User: The target is the probable glycine cleavage system H protein from unclassified Theionarchaea.

Target sequence: MKISDFEMPEGLYYSESYAWVKREGDLVRIGVIDFAVKLAGKIEYVDLPLYGEHFEKDEIFGTVESGKWVGEMIMPVSGEIADTNTPLLKNPSLVYDDPYGEGWLIVVNPDNMDDVSLLMSNPEEIKAWLKKEIKAAEKVKK

Starting minibinder: SEEAEELAEIIEEMIERLSERIGILYKRVIQIWEKIEEEGISSEDRERYIELYELYLEVIDEIAEKIEILNEILEELEQ

Predicted structure:
């Protein structure tokens, strides 16, 4: 689906920290939503964890840097890093250019897959939430 | 000149930020080295960490080259 000019693909889970989460068997893939990367601008650097590291929900697992902005990436569910998108070390612009595809950040083995069900997945809830976030961002710009 | 001084300040800020990125990358290099040296690591995992180690060093080298270029520009501005 598309809300204003921002893509929010169907079939994903979303956190209030601007993460998208996709179930891939017993693992989940995680990235940053279109709205957040468009707000941040061109991505120049990412700092990602190493595979094998473990994070609790709400911990900072990495950073995304754009110009003078640094975005802290918040873990949406507790788990162990199963893979990281190391191509981003040389091509961080993929986060901006293809946030739901090649711009993914991490693959996680969740401590409990049921935690993913607690994330936003209802289309009407997602739409209302993102509209509120867009309005808040417009207010700060003014 | 005032314009050269302003440009030099911008370049110095760019160098500082790139140096901070190198610092972060070197912390990752240390972490990767620790994984390579871990007791009981599988041959497969060791190879993955060695490849990752080499990738991080390539990225550091690329940033270091950018810093050298920026330093050359600063030297020209001071003439």
């Amino acid at each position: 689906m598309k809300i204003s000019d921002f893509e929010m693909p169907e079939g994903l889970y979303y956190s209030e920290s601007y993460a998208w989460v996709k179930r891939e068997g017993d693992l989940v893939r995680i990235g940053v939503i279109d709205f957040a990367v468009k707000l941040a601008g061109k991505i120049e650097y990412v700092d990602l964890p190493l595979y094998g590291e473990h994070f609790e929900k709400d911990e900072i697992f990495g950073t995304v840097e754009s110009g003078k902005w640094v975005g802290e990436m918040i873990m949406p569910v507790s788990g162990e890093i199963a893979d990281t998108n190391t191509p981003l070390l040389k091509n961080p612009s993929l986060v901006y250019d293809d946030p739901y595809g090649e711009g993914w950040l991490i693959v996680v083995n969740p401590d409990n897959m049921d935690d993913v069900s607690l994330l936003m997945s209802n289309p009407e809830e997602i739409k209302a939430w993102l509209k509120k976030e867009i309005k808040a961002a417009e207010k700060v710009k003014k | 000149s005032e314009e050269a001084e302003e440009l030099a300040e911008i370049i110095e800020e760019m160098i500082e930020r790139l140096s901070e990125r190198i610092g972060i990358l070197y912390k990752r290099v240390i972490q990767i080295w620790e994984k390579i040296e871990e007791e009981g690591i599988s041959s497969e995992d060791r190879e993955r960490y060695i490849e990752l180690y080499e990738l991080y060093l390539e990225v550091i080298d690329e940033i270091a080259e950018k810093i050298e270029i920026l330093n050359e520009i600063l030297e020209e501005l001071e003439q």

No binder here has been made or tested, so all structures and binding effects are predictions.

The first trial makes R48K, L55R and V59K in binder helix 2. R48 rests against target Y51, L55 against target T86, L89 and K90, and V59 against the last two. Would this hurt the binder's grip?

Model: Yes, predicted binding is far weaker, so the start remains the working design. The variant cannot be placed reliably on the target, but putting charges on a hydrophobic contact is a plausible cause.

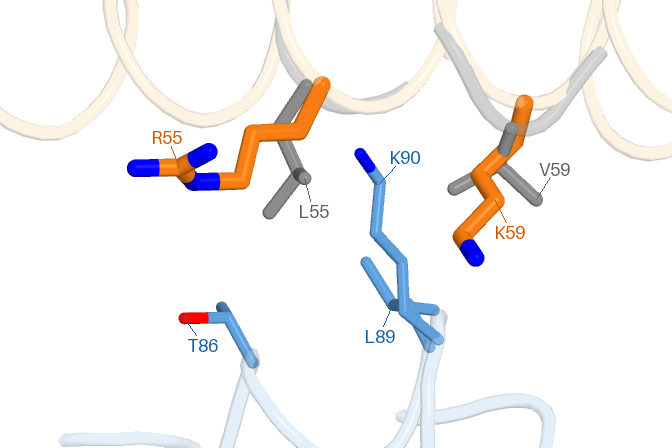
L55R and V59K overlaid on the earlier pose by target T86, L89 and K90, with old side chains gray, new ones orange and target residues blue. These views use one predicted model apiece and draw its polar contacts as dashes; a bond that most other predictions lack is treated as absent in the text.

User: Binder R28, in helix 1, forms salt bridges with target D47 and E53 and a hydrogen bond to the target's L48 backbone. What happens to binding with R28K plus L55S?

Model: It likely goes down. K28 loses target E53 but gains L50, and S55 only grazes target T86. Lost leucine packing may be responsible, though the changes are not separated.

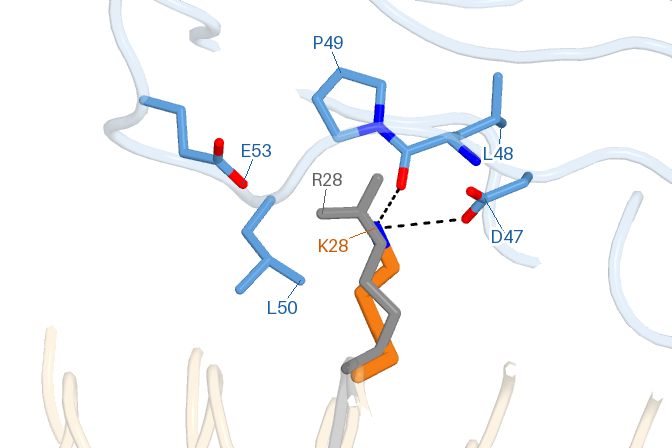
R28K near target D47, L48, L50 and E53.

User: Does a variant with only R48K and L55R, facing target Y51 and T86 respectively, bind more tightly than the working design?

Model: No, less tightly, by prediction. K48 still meets target Y51, while R55 trades its packing for a hydrogen bond to target T86, probably a poor exchange. The first trial's larger drop suggests that V59K does additional harm.

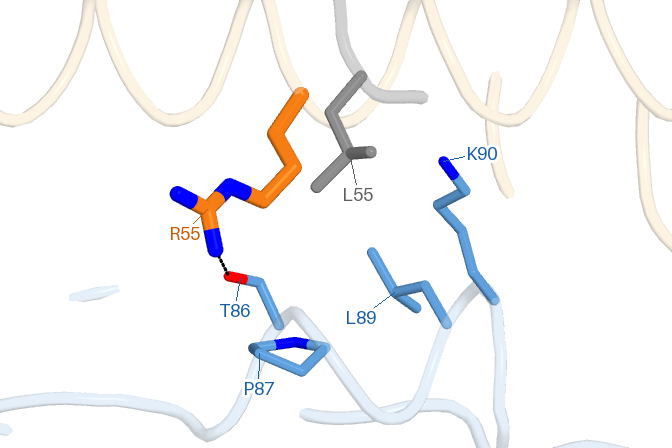
L55R near target T86, L89 and K90.

User: Binder I24, L25 and R48 touch target D47, Y45 and Y51, respectively. Is the effect of I24R, L25F and R48W on affinity positive, negative or null?

Model: Negative, in the prediction. F25 settles against target V46 and D47, but R24 and W48 make only glancing contact. Despite some gains elsewhere, binder R21 loses target E44 and binder L55 loses target T86, so the added bulk may disturb the fit.

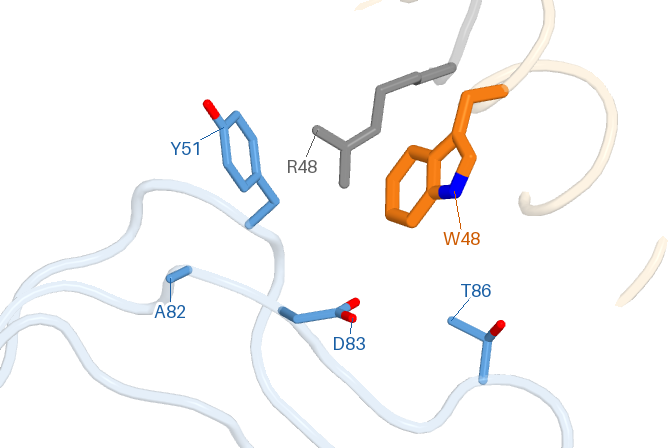
R48W near target Y51, A82, D83 and T86.

User: Binder R17 pairs with target E44 and E65, and binder R48 lies on target Y51. Would R17S with R48M hurt the grip?

Model: Yes, it is expected to weaken binding. M48 retains the contact with target Y51, but S17 has no lasting partner, which points to the missing salt bridges.

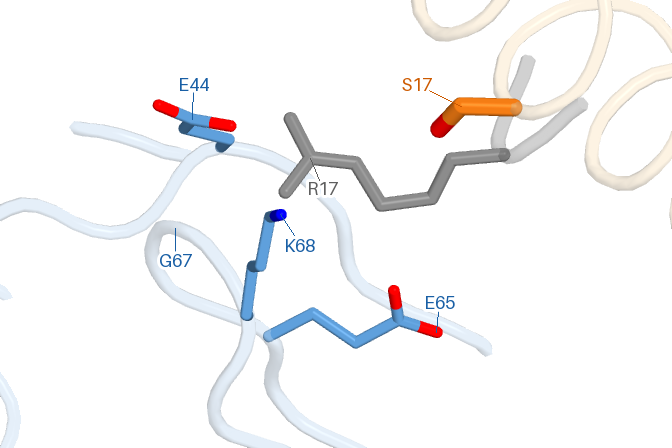
R17S near target E44, E65, G67 and K68.

User: Binder L18 has no stable contact, while binder R21 bridges to target E44 and E65 and leans on Y45. What happens with L18A and R21W?

Model: Binding likely goes up, and this becomes the working design. W21 covers target Y45, V46, D47 and E65, hydrogen bonding to the last. A18 brushes target Y45, which also gains contacts from binder I63 and K66. The broad ring probably suits this strand surface, and alanine may make room, but neither change is tried alone.

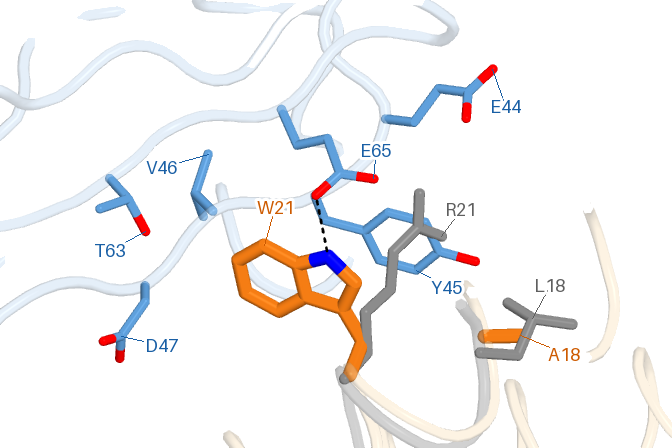
R21W and L18A near target Y45, V46, D47 and E65.

User: Next come R28F, D45G and E58K. Binder R28 holds target D47 and E53, binder D45 skims target Y51, and binder E58 pairs with target K90. Does this variant bind more tightly?

Model: No, it is predicted to bind much less tightly, and no reliable arrangement emerges. Removing salt bridges and placing a lysine beside target K90 could both contribute.

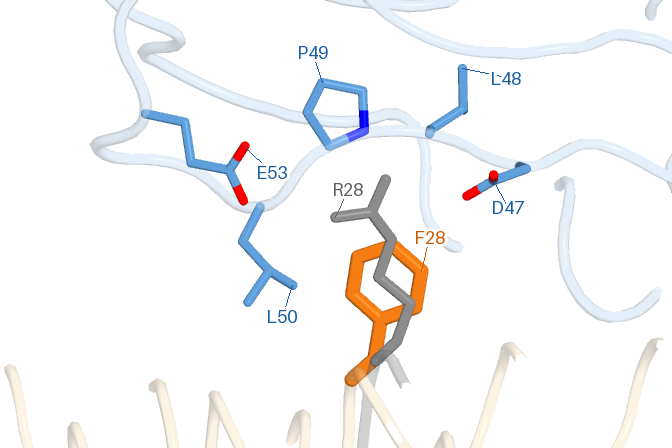
R28F near target D47, L48 and E53.

User: Binder L25 now grazes target V46, and binder E58 and E62 both pair with target K90. Is the effect of L25I, E58T and E62T positive, negative or null?

Model: Roughly null, as predicted, so the changes are not kept. I25 still grazes target V46, while T58 hydrogen bonds to target K90 and T62 scarcely reaches it. These salt bridges seem dispensable, perhaps because water competes for the charges.

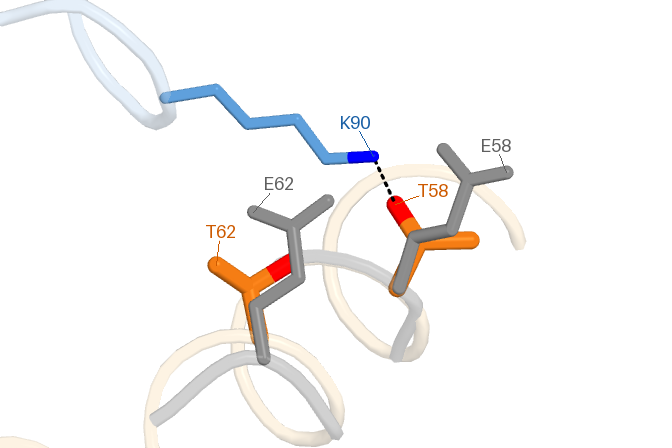
E58T and E62T near target K90.

User: Binder Y26 and K27 have no lasting target contact. Would Y26K and K27R hurt the grip?

Model: No, predicted binding holds steady. Neither replacement engages the target, which probably explains it, and neither is carried forward.

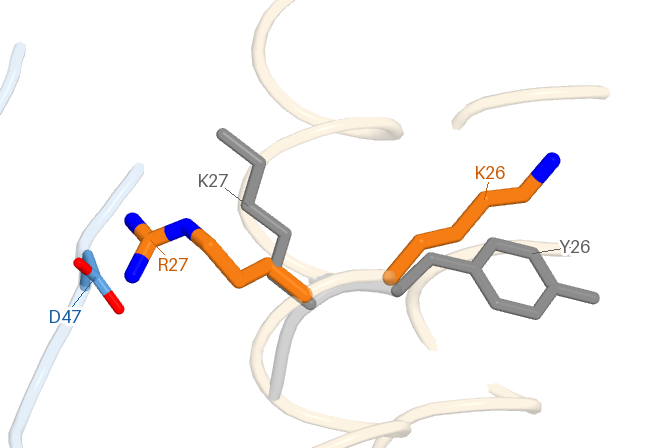
K27R and Y26K with target D47.

User: What happens with L7M, Y49F and I63T? Binder L7 is off the interface, binder Y49 lies against target Y51 and hydrogen bonds to its backbone, and binder I63 touches target Y45.

Model: Binding likely goes up, and all three enter the working design. F49 stays against target Y51 without the hydrogen bond, while M7 and T63 make no stable contact. Binder W21 gives up target E65 and reaches L89. That shift may improve hydrophobic packing, but the contacts do not clearly explain the gain or assign it to one change.

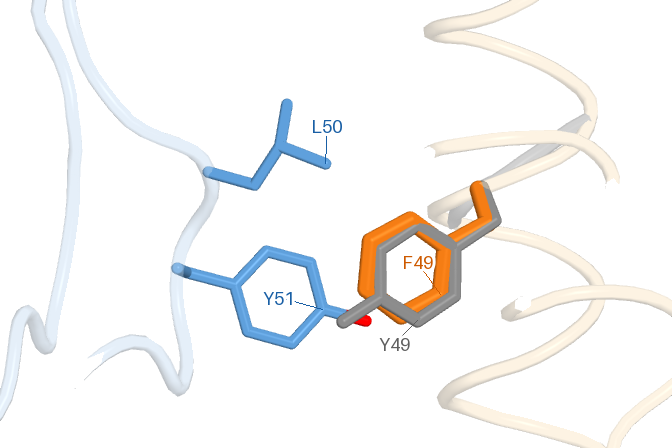
Y49F near target L50 and Y51.

User: Binder W21 now spans target Y45, V46, D47 and L89, binder F49 meets target Y51, and binder L55 meets target T86 and L89. Do W21R, F49Y and L55F give tighter binding?

Model: No, modelled binding is weaker. R21 and Y49 recover their polar contacts, and F55 also reaches target K90. Losing the tryptophan's broad coverage may outweigh all of that.

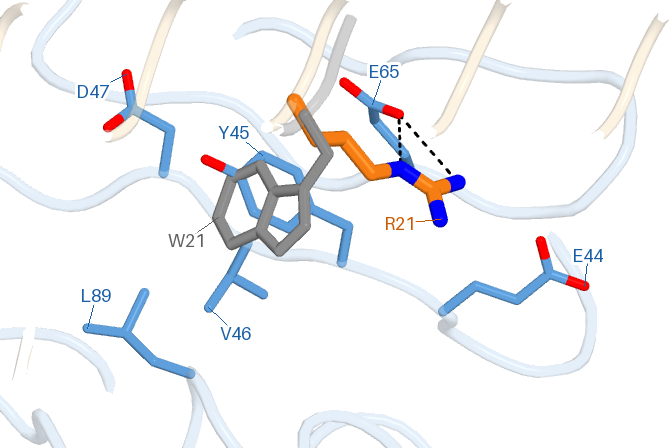
W21R near target E44, Y45, V46, D47, E65 and L89.

User: Binder E3, A4 and I11 sit early in helix 1 without target partners. Is the effect of E3L, A4I and I11V positive, negative or null?

Model: The predicted effect is about null, presumably because the new residues also miss the target. The working design stays as it is.

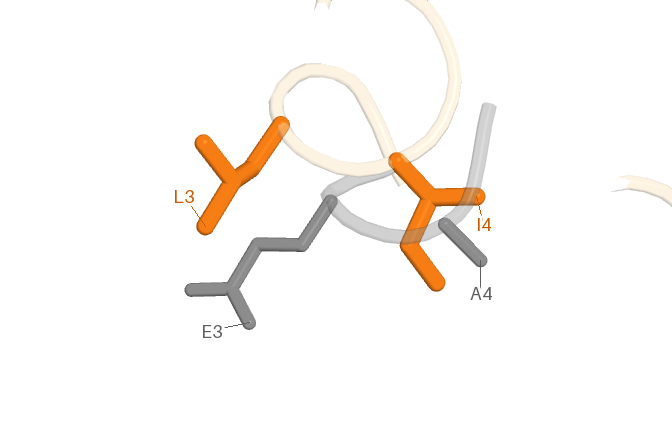
E3L and A4I, with no target residue close enough to draw.

User: Binder S19 has no stable partner, and binder R28 still holds target D47, E53 and the L48 backbone. Would S19K with R28K hurt the grip?

Model: No, binding is expected to hold steady, and the pair is not kept. K19 stays clear, while K28 keeps target D47 and L48 and exchanges E53 for contact with L50. Lysine seems adequate, which points to L55S as the problem in the second trial.

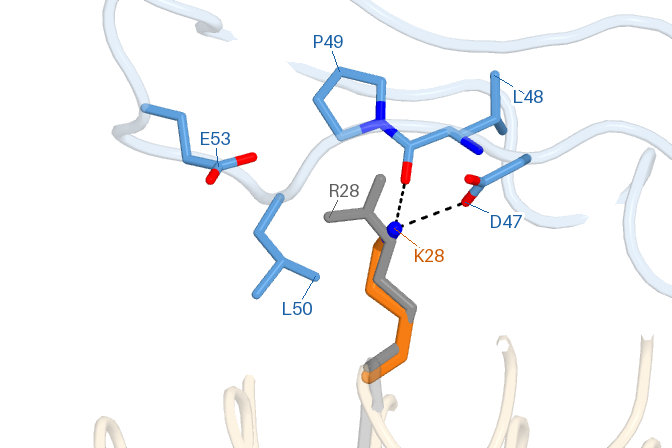
R28K beside target D47, L48, L50 and E53.

User: What happens when R28K comes with I24T and V29A? Binder I24 rests on target D47, and binder V29 makes no lasting contact.

Model: Binding likely stays put, as does the working design. K28 behaves as before, T24 just brushes target D47, and A29 has no partner. Close packing at binder position 24 appears optional.

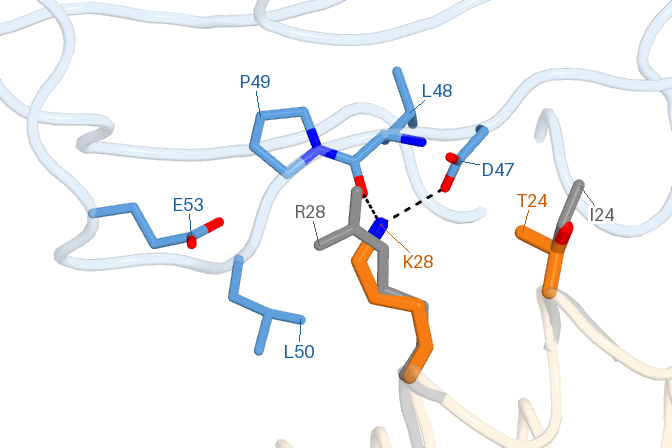
R28K and I24T near target D47, L48, L50 and E53.

User: A18V and R28G alter the light touch on target Y45 and the bridges to target D47 and E53. Does this variant bind more tightly?

Model: No, far less tightly, by prediction. V18 still skims target Y45, though binder K66 loses its hydrogen bond there, and G28 holds nothing. The likely cause is losing the charged anchor that lysine preserves, and glycine may also loosen the helix.

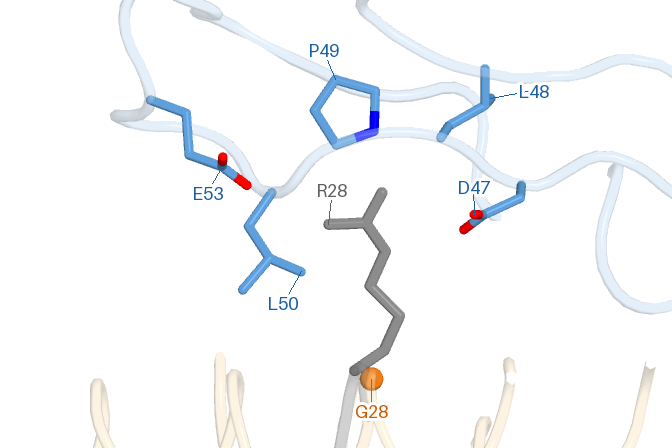
R28G near target D47, L48 and E53.

User: Binder F49 lies on target Y51, while binder L55 and V59 together cover target T86, L89 and K90. Is the effect of F49V, L55I and V59D positive, negative or null?

Model: Strongly negative, in the prediction. V49 keeps target Y51, but I55 and D59 hardly reach the target helix. As with V59K, a charge beside target L89 is a likely culprit, though the other changes may contribute.

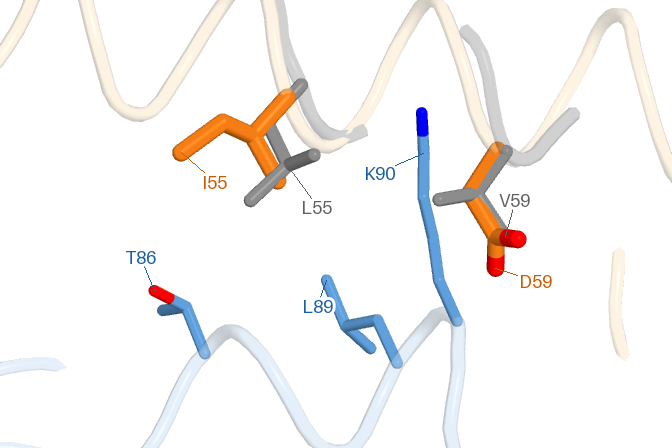
L55I and V59D near target T86, L89 and K90.

User: A18L, W21R and F49Y restore starting residues where the binder meets target Y45, its neighbors and Y51. Would that hurt the grip?

Model: Yes, predicted binding weakens. L18 has no stable contact, Y49 regains its hydrogen bond, and R21 bridges to target E44 and E65 but leaves V46, D47 and L89. The remaining changes, L7M and I63T, apparently cannot sustain the full gain alone.

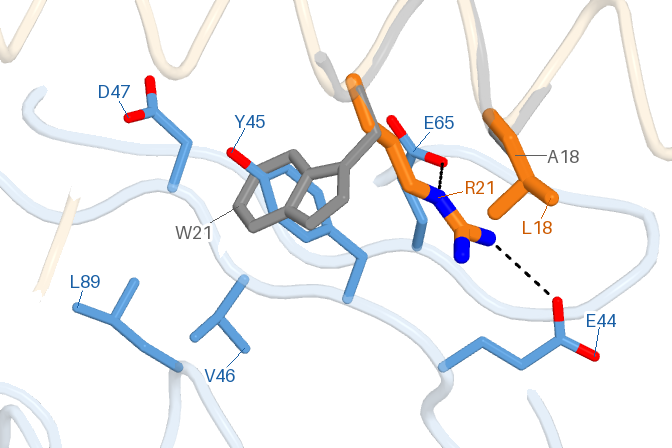
W21R and A18L near target E44, Y45, E65 and L89.

User: Binder I24, I32 and E62 contact target D47, L50 and K90, respectively. What happens with I24L, I32V and E62M?

Model: Binding likely stays put, and the changes are not kept. Each replacement retains its partner, with M62 lying against target K90 in place of the salt bridge. Simple packing seems sufficient here.

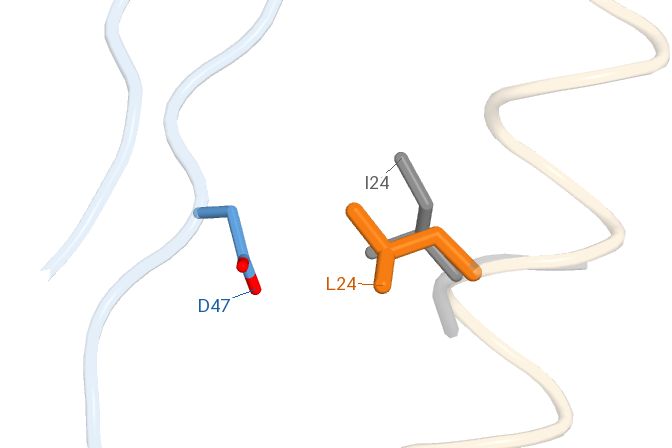
I24L near target D47.

User: Which design comes out best, and what does this target want?

Model: The best predicted binder carries L7M, L18A, R21W, Y49F and I63T: SEEAEEMAEIIEEMIERASEWIGILYKRVIQIWEKIEEEGISSEDRERFIELYELYLEVIDETAEKIEILNEILEELEQ

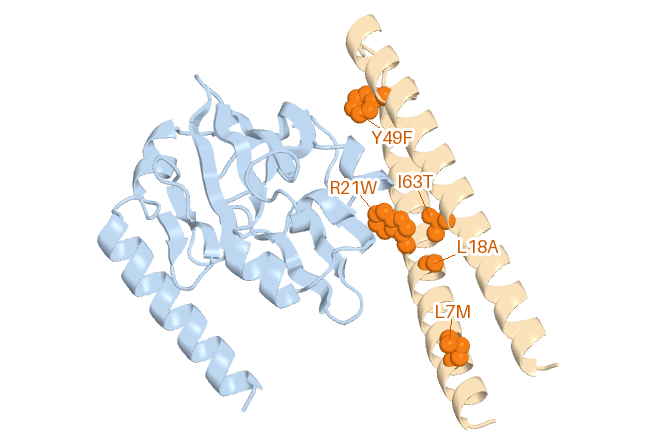
The final complex, with the target pale blue, the binder pale orange and side chains that differ from the start as orange spheres.

On binder helix 1, the predictions favor a large aromatic between two positive charges. W21, accompanied by a small A18, covers target Y45, V46, D47 and L89. Binder R17 pairs with target E44 and E65, and arginine or lysine at binder position 28 holds target D47 and the L48 backbone.

On helix 2, they favor hydrophobic L55 and V59 against the target helix around L89. Binder F49 lies on target Y51 and appears not to need a hydroxyl.

They disfavor variants with a charge at binder position 55 or 59, serine at 17 or 55, glycine or phenylalanine at 28, or arginine back at 21, although these lessons come from combined changes. The salt bridges to target E53 and K90 look expendable, and positions away from the interface generally tolerate change.